Substitutions in a minibinder against an HTH marR-type domain-containing protein

The target is an HTH marR-type domain-containing protein: MLFRDATMSKNPDPCESLLLDNQLCFALHSTSLLMTKVYKPLLQAIGLTYPQYLAMMVLWEEDELTVSEISSRLLTDPGSMTPLLKRLEAEGLLSRTRSREDERVVVVKLTDAGRALQEKAKDVPQCILGASGMALEQLRKLQGDLIALRANLQTSI

The starting binder is: MSEERRERREKFFEAIRELFAEALREGMDDDEVYDELEELGKKYLEADPEEREEFDEIAMLFMGAVYRKDEDRLEDLIDYFRSQ

Predicted starting complex, target first:
Amino acid sequence: MLFRDATMSKNPDPCESLLLDNQLCFALHSTSLLMTKVYKPLLQAIGLTYPQYLAMMVLWEEDELTVSEISSRLLTDPGSMTPLLKRLEAEGLLSRTRSREDERVVVVKLTDAGRALQEKAKDVPQCILGASGMALEQLRKLQGDLIALRANLQTSI
Amino acid sequence: MSEERRERREKFFEAIRELFAEALREGMDDDEVYDELEELGKKYLEADPEEREEFDEIAMLFMGAVYRKDEDRLEDLIDYFRSQ
Repeated sequence: MLFRDATMSKNPDPCESLLLDNQLCFALHSTSLLMTKVYKPLLQAIGLTYPQYLAMMVLWEEDELTVSEISSRLLTDPGSMTPLLKRLEAEGLLSRTRSREDERVVVVKLTDAGRALQEKAKDVPQCILGASGMALEQLRKLQGDLIALRANLQTSI
Repeated sequence: MSEERRERREKFFEAIRELFAEALREGMDDDEVYDELEELGKKYLEADPEEREEFDEIAMLFMGAVYRKDEDRLEDLIDYFRSQ
């Protein structure tokens, strides 16, 4: 480039600010859709949907959580979690028990089968890493940036 | 989609509107609401894999609408799945 200084691009055309390739929101949206597609066959092989996998990961980190605590960690509401957890209970991976102190509180505990499933899930993160085509350091930086963005967006709503 | 299947799906959507109103009026807990919703799915929807997967998605959205007491969310999910 050029006998024109690259600084000519400092003030993009207003129409340029609306180009799809310049939109972070679309990059996030389209990446999320593709991640779901990459996860699906891996999770089907171990009998889980993606939302079920997220719930199981929460419980593998810390068992005996309430439905509200699980939903909070997954940034969703307890109502939406109920069908998913009841399905997992029907499959024998966890139990749901009402608290004796407050019957509105439901405590979720892994069964032996639910704990054992973690071993089958161990390969999922490695396969995702491979599919990404990125070094682990790059992915960790990207993750950190996304977590920071999410926190800022939460304060703006 | 056959005309009969379309008619059963419309009956399902009307039934979950009634369940939504009942859940709010009676103060039903999540387990009671979901159990009723599951029975409605069995009554009106097909048992094939596509409709079971669709039901699971509807159920999560429906239960979220009940939790939030948000009738607009209920109507949005109905409009979306009716167009599918």

Every structure here is predicted and every binding outcome is inferred from those structures, with nothing measured.

Is Asp35Phe predicted to make the binder stickier to the target than the reference, the best design so far? No, less sticky. Asp35, in the binder's second helix, forms a salt bridge with target Lys86, while phenylalanine finds no lasting contact. Losing the charge pair probably explains the decline, and the starting design remains the reference.

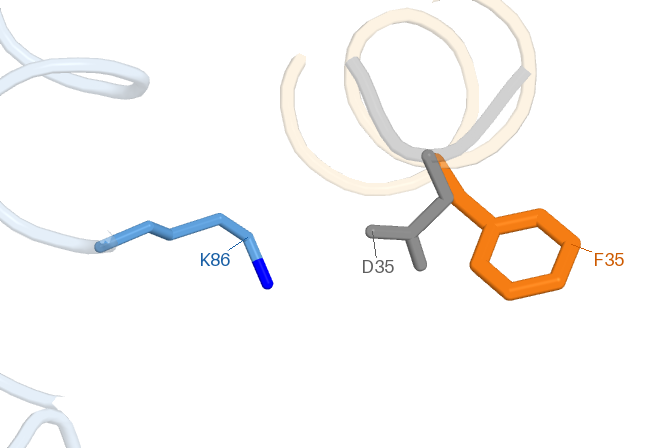
Asp35Phe is shown near target Lys86, with the old side chain gray, the new one orange and the target residue blue. Throughout, dashed lines are the polar contacts of just the one model drawn; a bond that most other predictions lack is treated as absent in the text.

Is the variant with Tyr34Met and Tyr67Ile expected to bind less or more avidly than the reference? Far less avidly. Binder Tyr34, in the second helix, rests against target Pro83 and Lys86, and binder Tyr67, in the third, covers target Asp77, Pro78 and Gly79. The variant cannot be placed reliably on the target and is dropped. Flat rings often sit well against proline, but either substitution could be responsible.

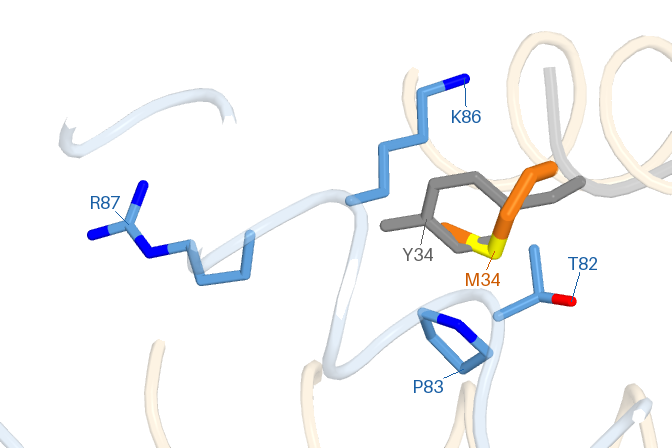
Tyr34Met is shown with target Thr82, Pro83, Lys86 and Arg87.

Does Asp56Glu weaken or strengthen the modelled association? It does neither to any clear degree. Asp56, in the binder's third helix, makes a salt bridge with target Arg87, whereas the longer glutamate only grazes target Thr49 and Arg87. The contacts do not explain why losing the bridge costs so little. The reference keeps Asp56.

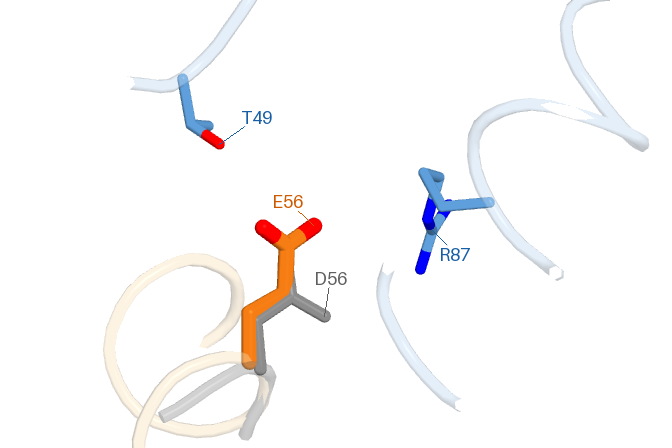
Asp56Glu is shown with target Thr49 and Arg87.

Do Gly64Ser and Arg68Lys together make the binder stickier in the prediction? Yes, stickier. Both lie in the binder's third helix. Gly64 only brushes target Asp77, Gly79 and Ser80, but serine brings a small hydroxyl group and hydrogen-bonds to Asp77. Binder Lys68 leans against that same aspartate without the salt bridge Arg68 made. Nearby, binder Met60 trades a backbone hydrogen bond to target Ser80 for contact with target Pro83. The serine bond may outweigh the losses, though neither substitution is tested alone. Both enter the reference.

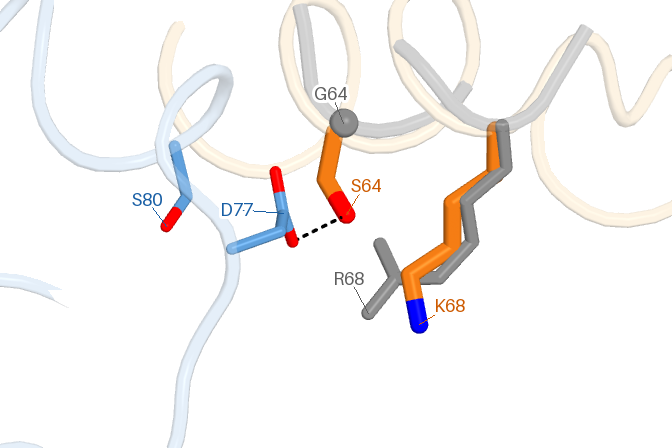
Gly64Ser and Arg68Lys are shown with target Asp77 and Ser80.

With Ala59Leu and Met63Ile, is the binder predicted to bind less or more avidly? Far less avidly. In the binder's third helix, Ala59 touches target Pro83, and Met63 lies over target Gly79 and Pro83. The variant yields no trustworthy complex, so the reference stands. Branched side chains may fit poorly so close to the target helix, although their separate effects are unknown.

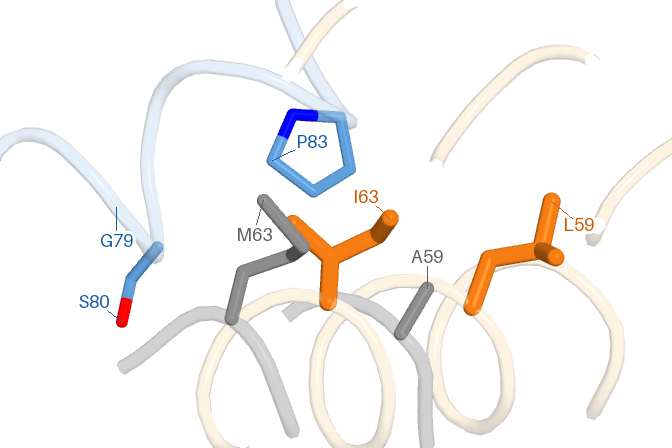
Met63Ile and Ala59Leu are shown with target Gly79, Ser80 and Pro83.

Does pairing Asp56Glu with Met60Lys weaken or strengthen the computed association? It weakens it. Binder Glu56 keeps the salt bridge to target Arg87. A helical turn along, Met60 meets target Pro51 and Pro83, while its lysine replacement meets Ser80 instead. Salt bridges from binder Asp31 to target Lys86 and from binder Glu53 to target Lys40 also vanish. A charge on a nonpolar patch is a plausible cause, but this variant does not isolate it. Neither substitution is kept.

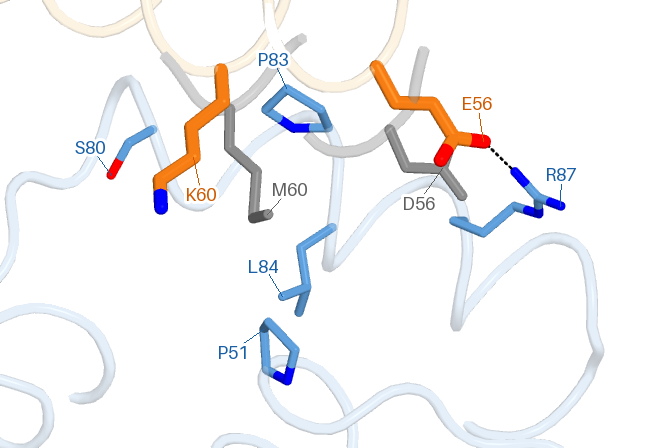
Met60Lys and Asp56Glu are shown with target Pro51, Ser80, Pro83, Leu84 and Arg87.

Is Met63Gly expected to make the binder stickier? Yes, stickier. The methionine's packing against target Gly79 and Pro83 disappears, and glycine only skims target Asp77, Gly79 and Ser80. However, binder Met60 and Ser64 now both settle against target Ser80, with Met60 leaving Pro83. Removing the side chain seems to let the third helix seat more snugly. Gly63 joins the reference.

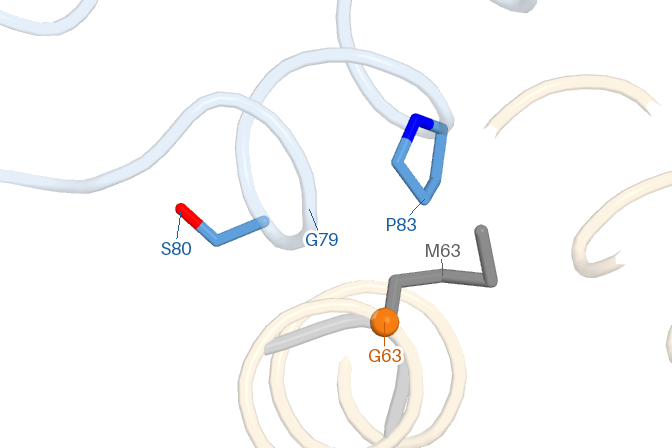
Met63Gly is shown with target Gly79, Ser80 and Pro83.

Is the Glu10Asn variant predicted to bind less or more avidly than the reference? About equally avidly. Position 10 is in the binder's first helix, and neither side chain keeps any contact with the target, which probably explains why removing the charge matters little. The reference retains Glu10.

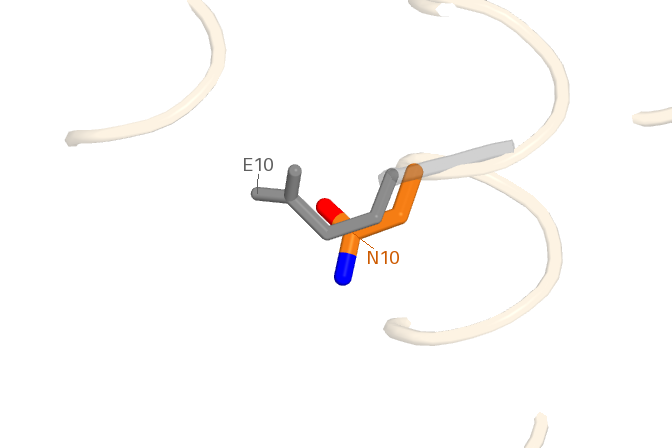
Glu10Asn is shown with no target residue near enough to draw.

Does Asp31Val weaken or strengthen the predicted association? It weakens it greatly. In the reference, Asp31 of the binder's second helix forms salt bridges with target Lys86, Arg96 and Arg98. With valine, no dependable binding arrangement emerges, likely because a nonpolar side chain cannot balance this cluster of positive charge. Asp31 stays.

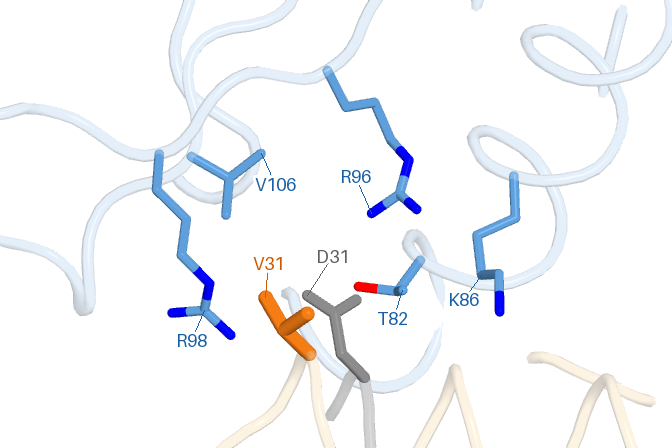
Asp31Val is shown with target Thr82, Lys86, Arg96, Arg98 and Val106.

Does Ser64Leu make the modelled binder stickier? No, far less sticky. Binder Ser64 hydrogen-bonds to target Asp77 and nestles against target Ser80, whereas with leucine the binder's placement becomes uncertain. Leucine has no hydroxyl and is probably too bulky for a spot that accepts glycine and serine. The reference is unchanged.

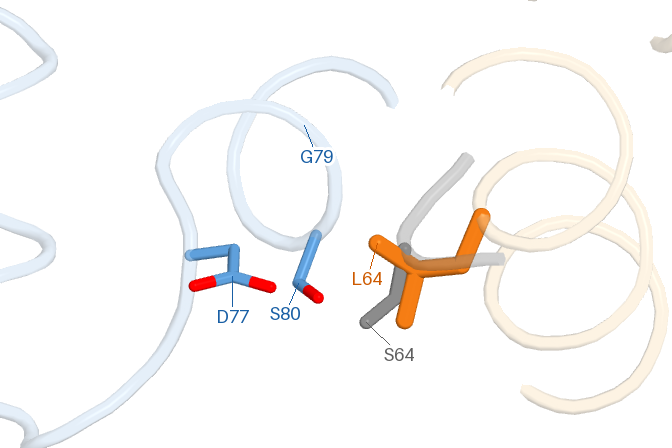
Ser64Leu is shown with target Asp77, Gly79 and Ser80.

Is the Asp31Leu variant expected to bind less or more avidly? Far less avidly. The carboxylate that pairs with target Lys86, Arg96 and Arg98 is gone, and the prediction settles on no convincing complex. Leucine and valine differ in size and branching yet fare alike, which points to the missing charge. The reference again keeps Asp31.

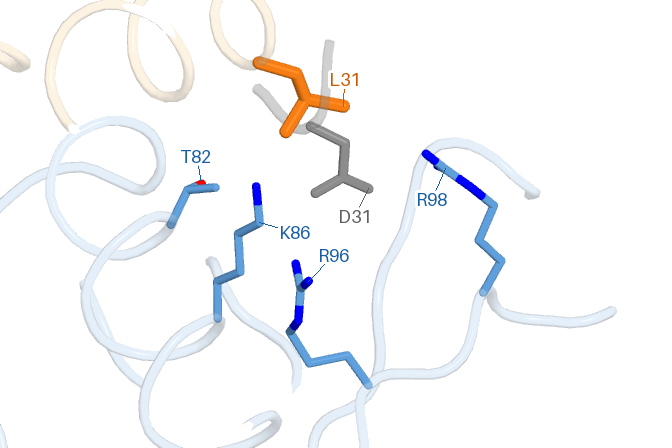
Asp31Leu is shown with target Thr82, Lys86, Arg96 and Arg98.

On the present reference, does Asp56Glu weaken or strengthen the computed association? It strengthens it. Aspartate offers only the salt bridge to target Arg87. Glutamate keeps that bridge, hydrogen-bonds to target Thr49 and Gln52, and fits against those residues as well as Leu84 and Arg87. Target Arg87 also gains packing from binder Tyr34 and a backbone hydrogen bond with binder Arg52.

This substitution makes little difference in the starting design, which lacks Ser64, Lys68 and Gly63. Those changes may position the helix so that glutamate's extra reach becomes useful. Glu56 is carried into the reference.

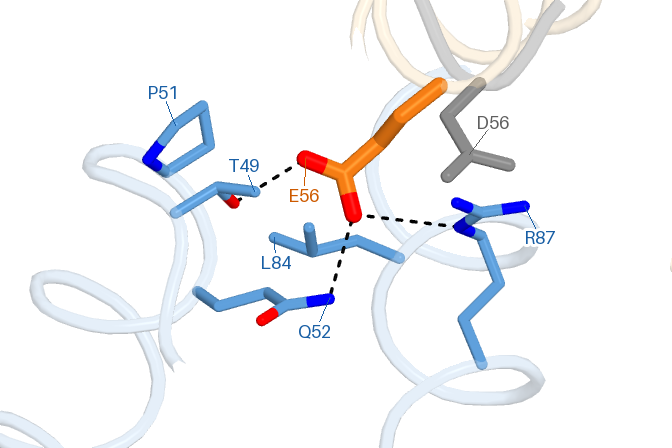
Asp56Glu is shown with target Thr49, Pro51, Gln52, Leu84 and Arg87.

Is Asp29Glu predicted to make the binder stickier? No, less sticky. Asp29, in the loop before the binder's second helix, forms a salt bridge with target Arg98. Glutamate holds no consistent contact, and binder Tyr34 loses touch with target Arg87. Since the charge is the same, the added length probably misplaces the carboxylate. Asp29 is retained.

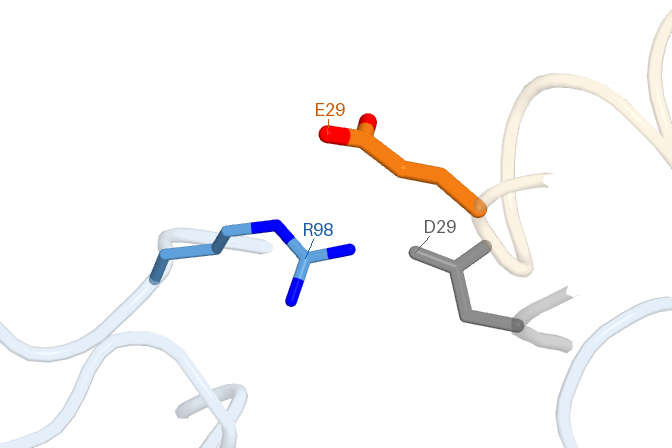
Asp29Glu is shown with target Arg98.

Does the variant with Glu56Thr and Ala59Tyr bind less or more avidly in the prediction? Far less avidly. In the reference, binder Glu56 engages target Thr49, Gln52, Leu84 and Arg87, and binder Ala59 abuts target Pro83. The variant has no reliable bound position and is set aside. Threonine is short and uncharged, and tyrosine may crowd the proline, so either or both could be the cause.

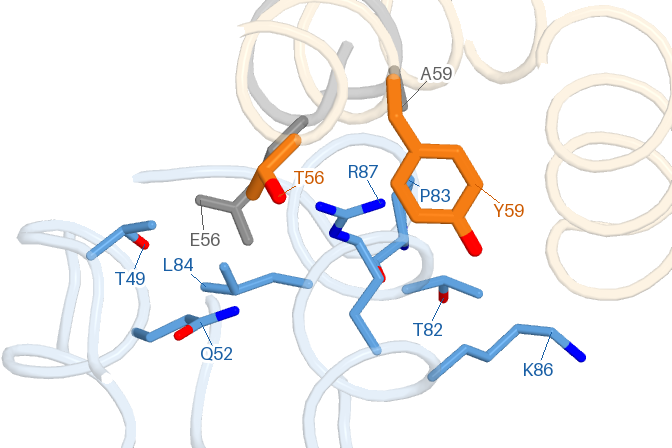
Glu56Thr and Ala59Tyr are overlaid on the reference's pose, with target Thr49, Gln52, Pro83, Leu84 and Arg87 among the residues drawn.

Does Asp35Gln weaken or strengthen the modelled association? It weakens it greatly. The salt bridge to target Lys86 is lost, and neutral glutamine finds no stable partner. Binder Asp30 gains contact with target Pro78 and a hydrogen bond to target Thr82, and binder Tyr34 shifts from target Arg87 to Thr82. The bonds from binder Arg52 to target Arg87 and from binder Glu53 to target Lys40 disappear. Together with the phenylalanine result, this suggests that position 35 needs its negative charge, and Asp35 stays.

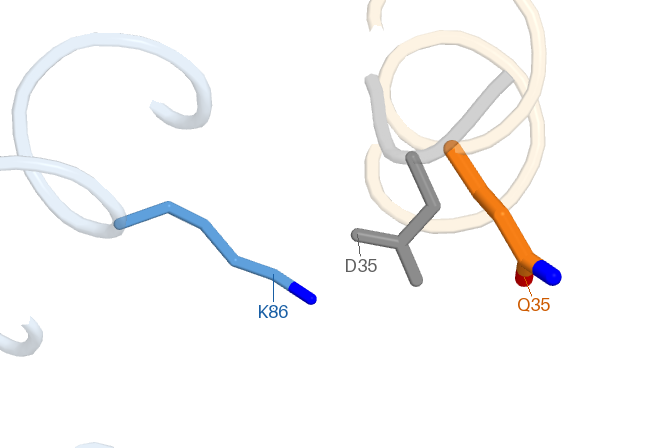
Asp35Gln is shown with target Lys86.

The best design overall carries Asp56Glu, Met63Gly, Gly64Ser and Arg68Lys. It is predicted to bind far better than the starting design, with a confidently modelled interface.

Its sequence is: MSEERRERREKFFEAIRELFAEALREGMDDDEVYDELEELGKKYLEADPEEREEFEEIAMLFGSAVYKKDEDRLEDLIDYFRSQ

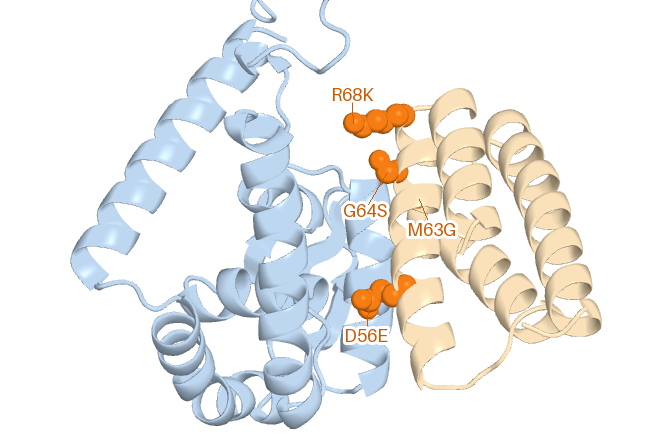
The whole final complex is shown with the target pale blue, the binder pale orange and the side chains that differ from the start as orange spheres.

Against this target, the predictions favor acidic binder residues facing the target's basic ones: Asp29 at Arg98, Asp31 at Arg96 and Arg98, and Asp35 at Lys86. Binder Glu53 also pairs with target Lys40, though it is never varied. At binder position 56 they favor a glutamate reaching target Thr49, Gln52 and Arg87, a benefit seen only with the other retained substitutions present.

Along the target's stretch from Asp77 to Leu84, they favor small binder residues, with glycine at 63 and a hydrogen-bonding serine at 64. Binder Tyr34, Ala59, Met60 and Tyr67 supply the surrounding packing, although these, like Lys68, are tested only in paired substitutions. The predictions argue against removing the charge at binder positions 31 or 35, lengthening the acid at 29, or adding bulk at 64, and more tentatively against enlarging 59, putting a charge at 60, or replacing both tyrosines.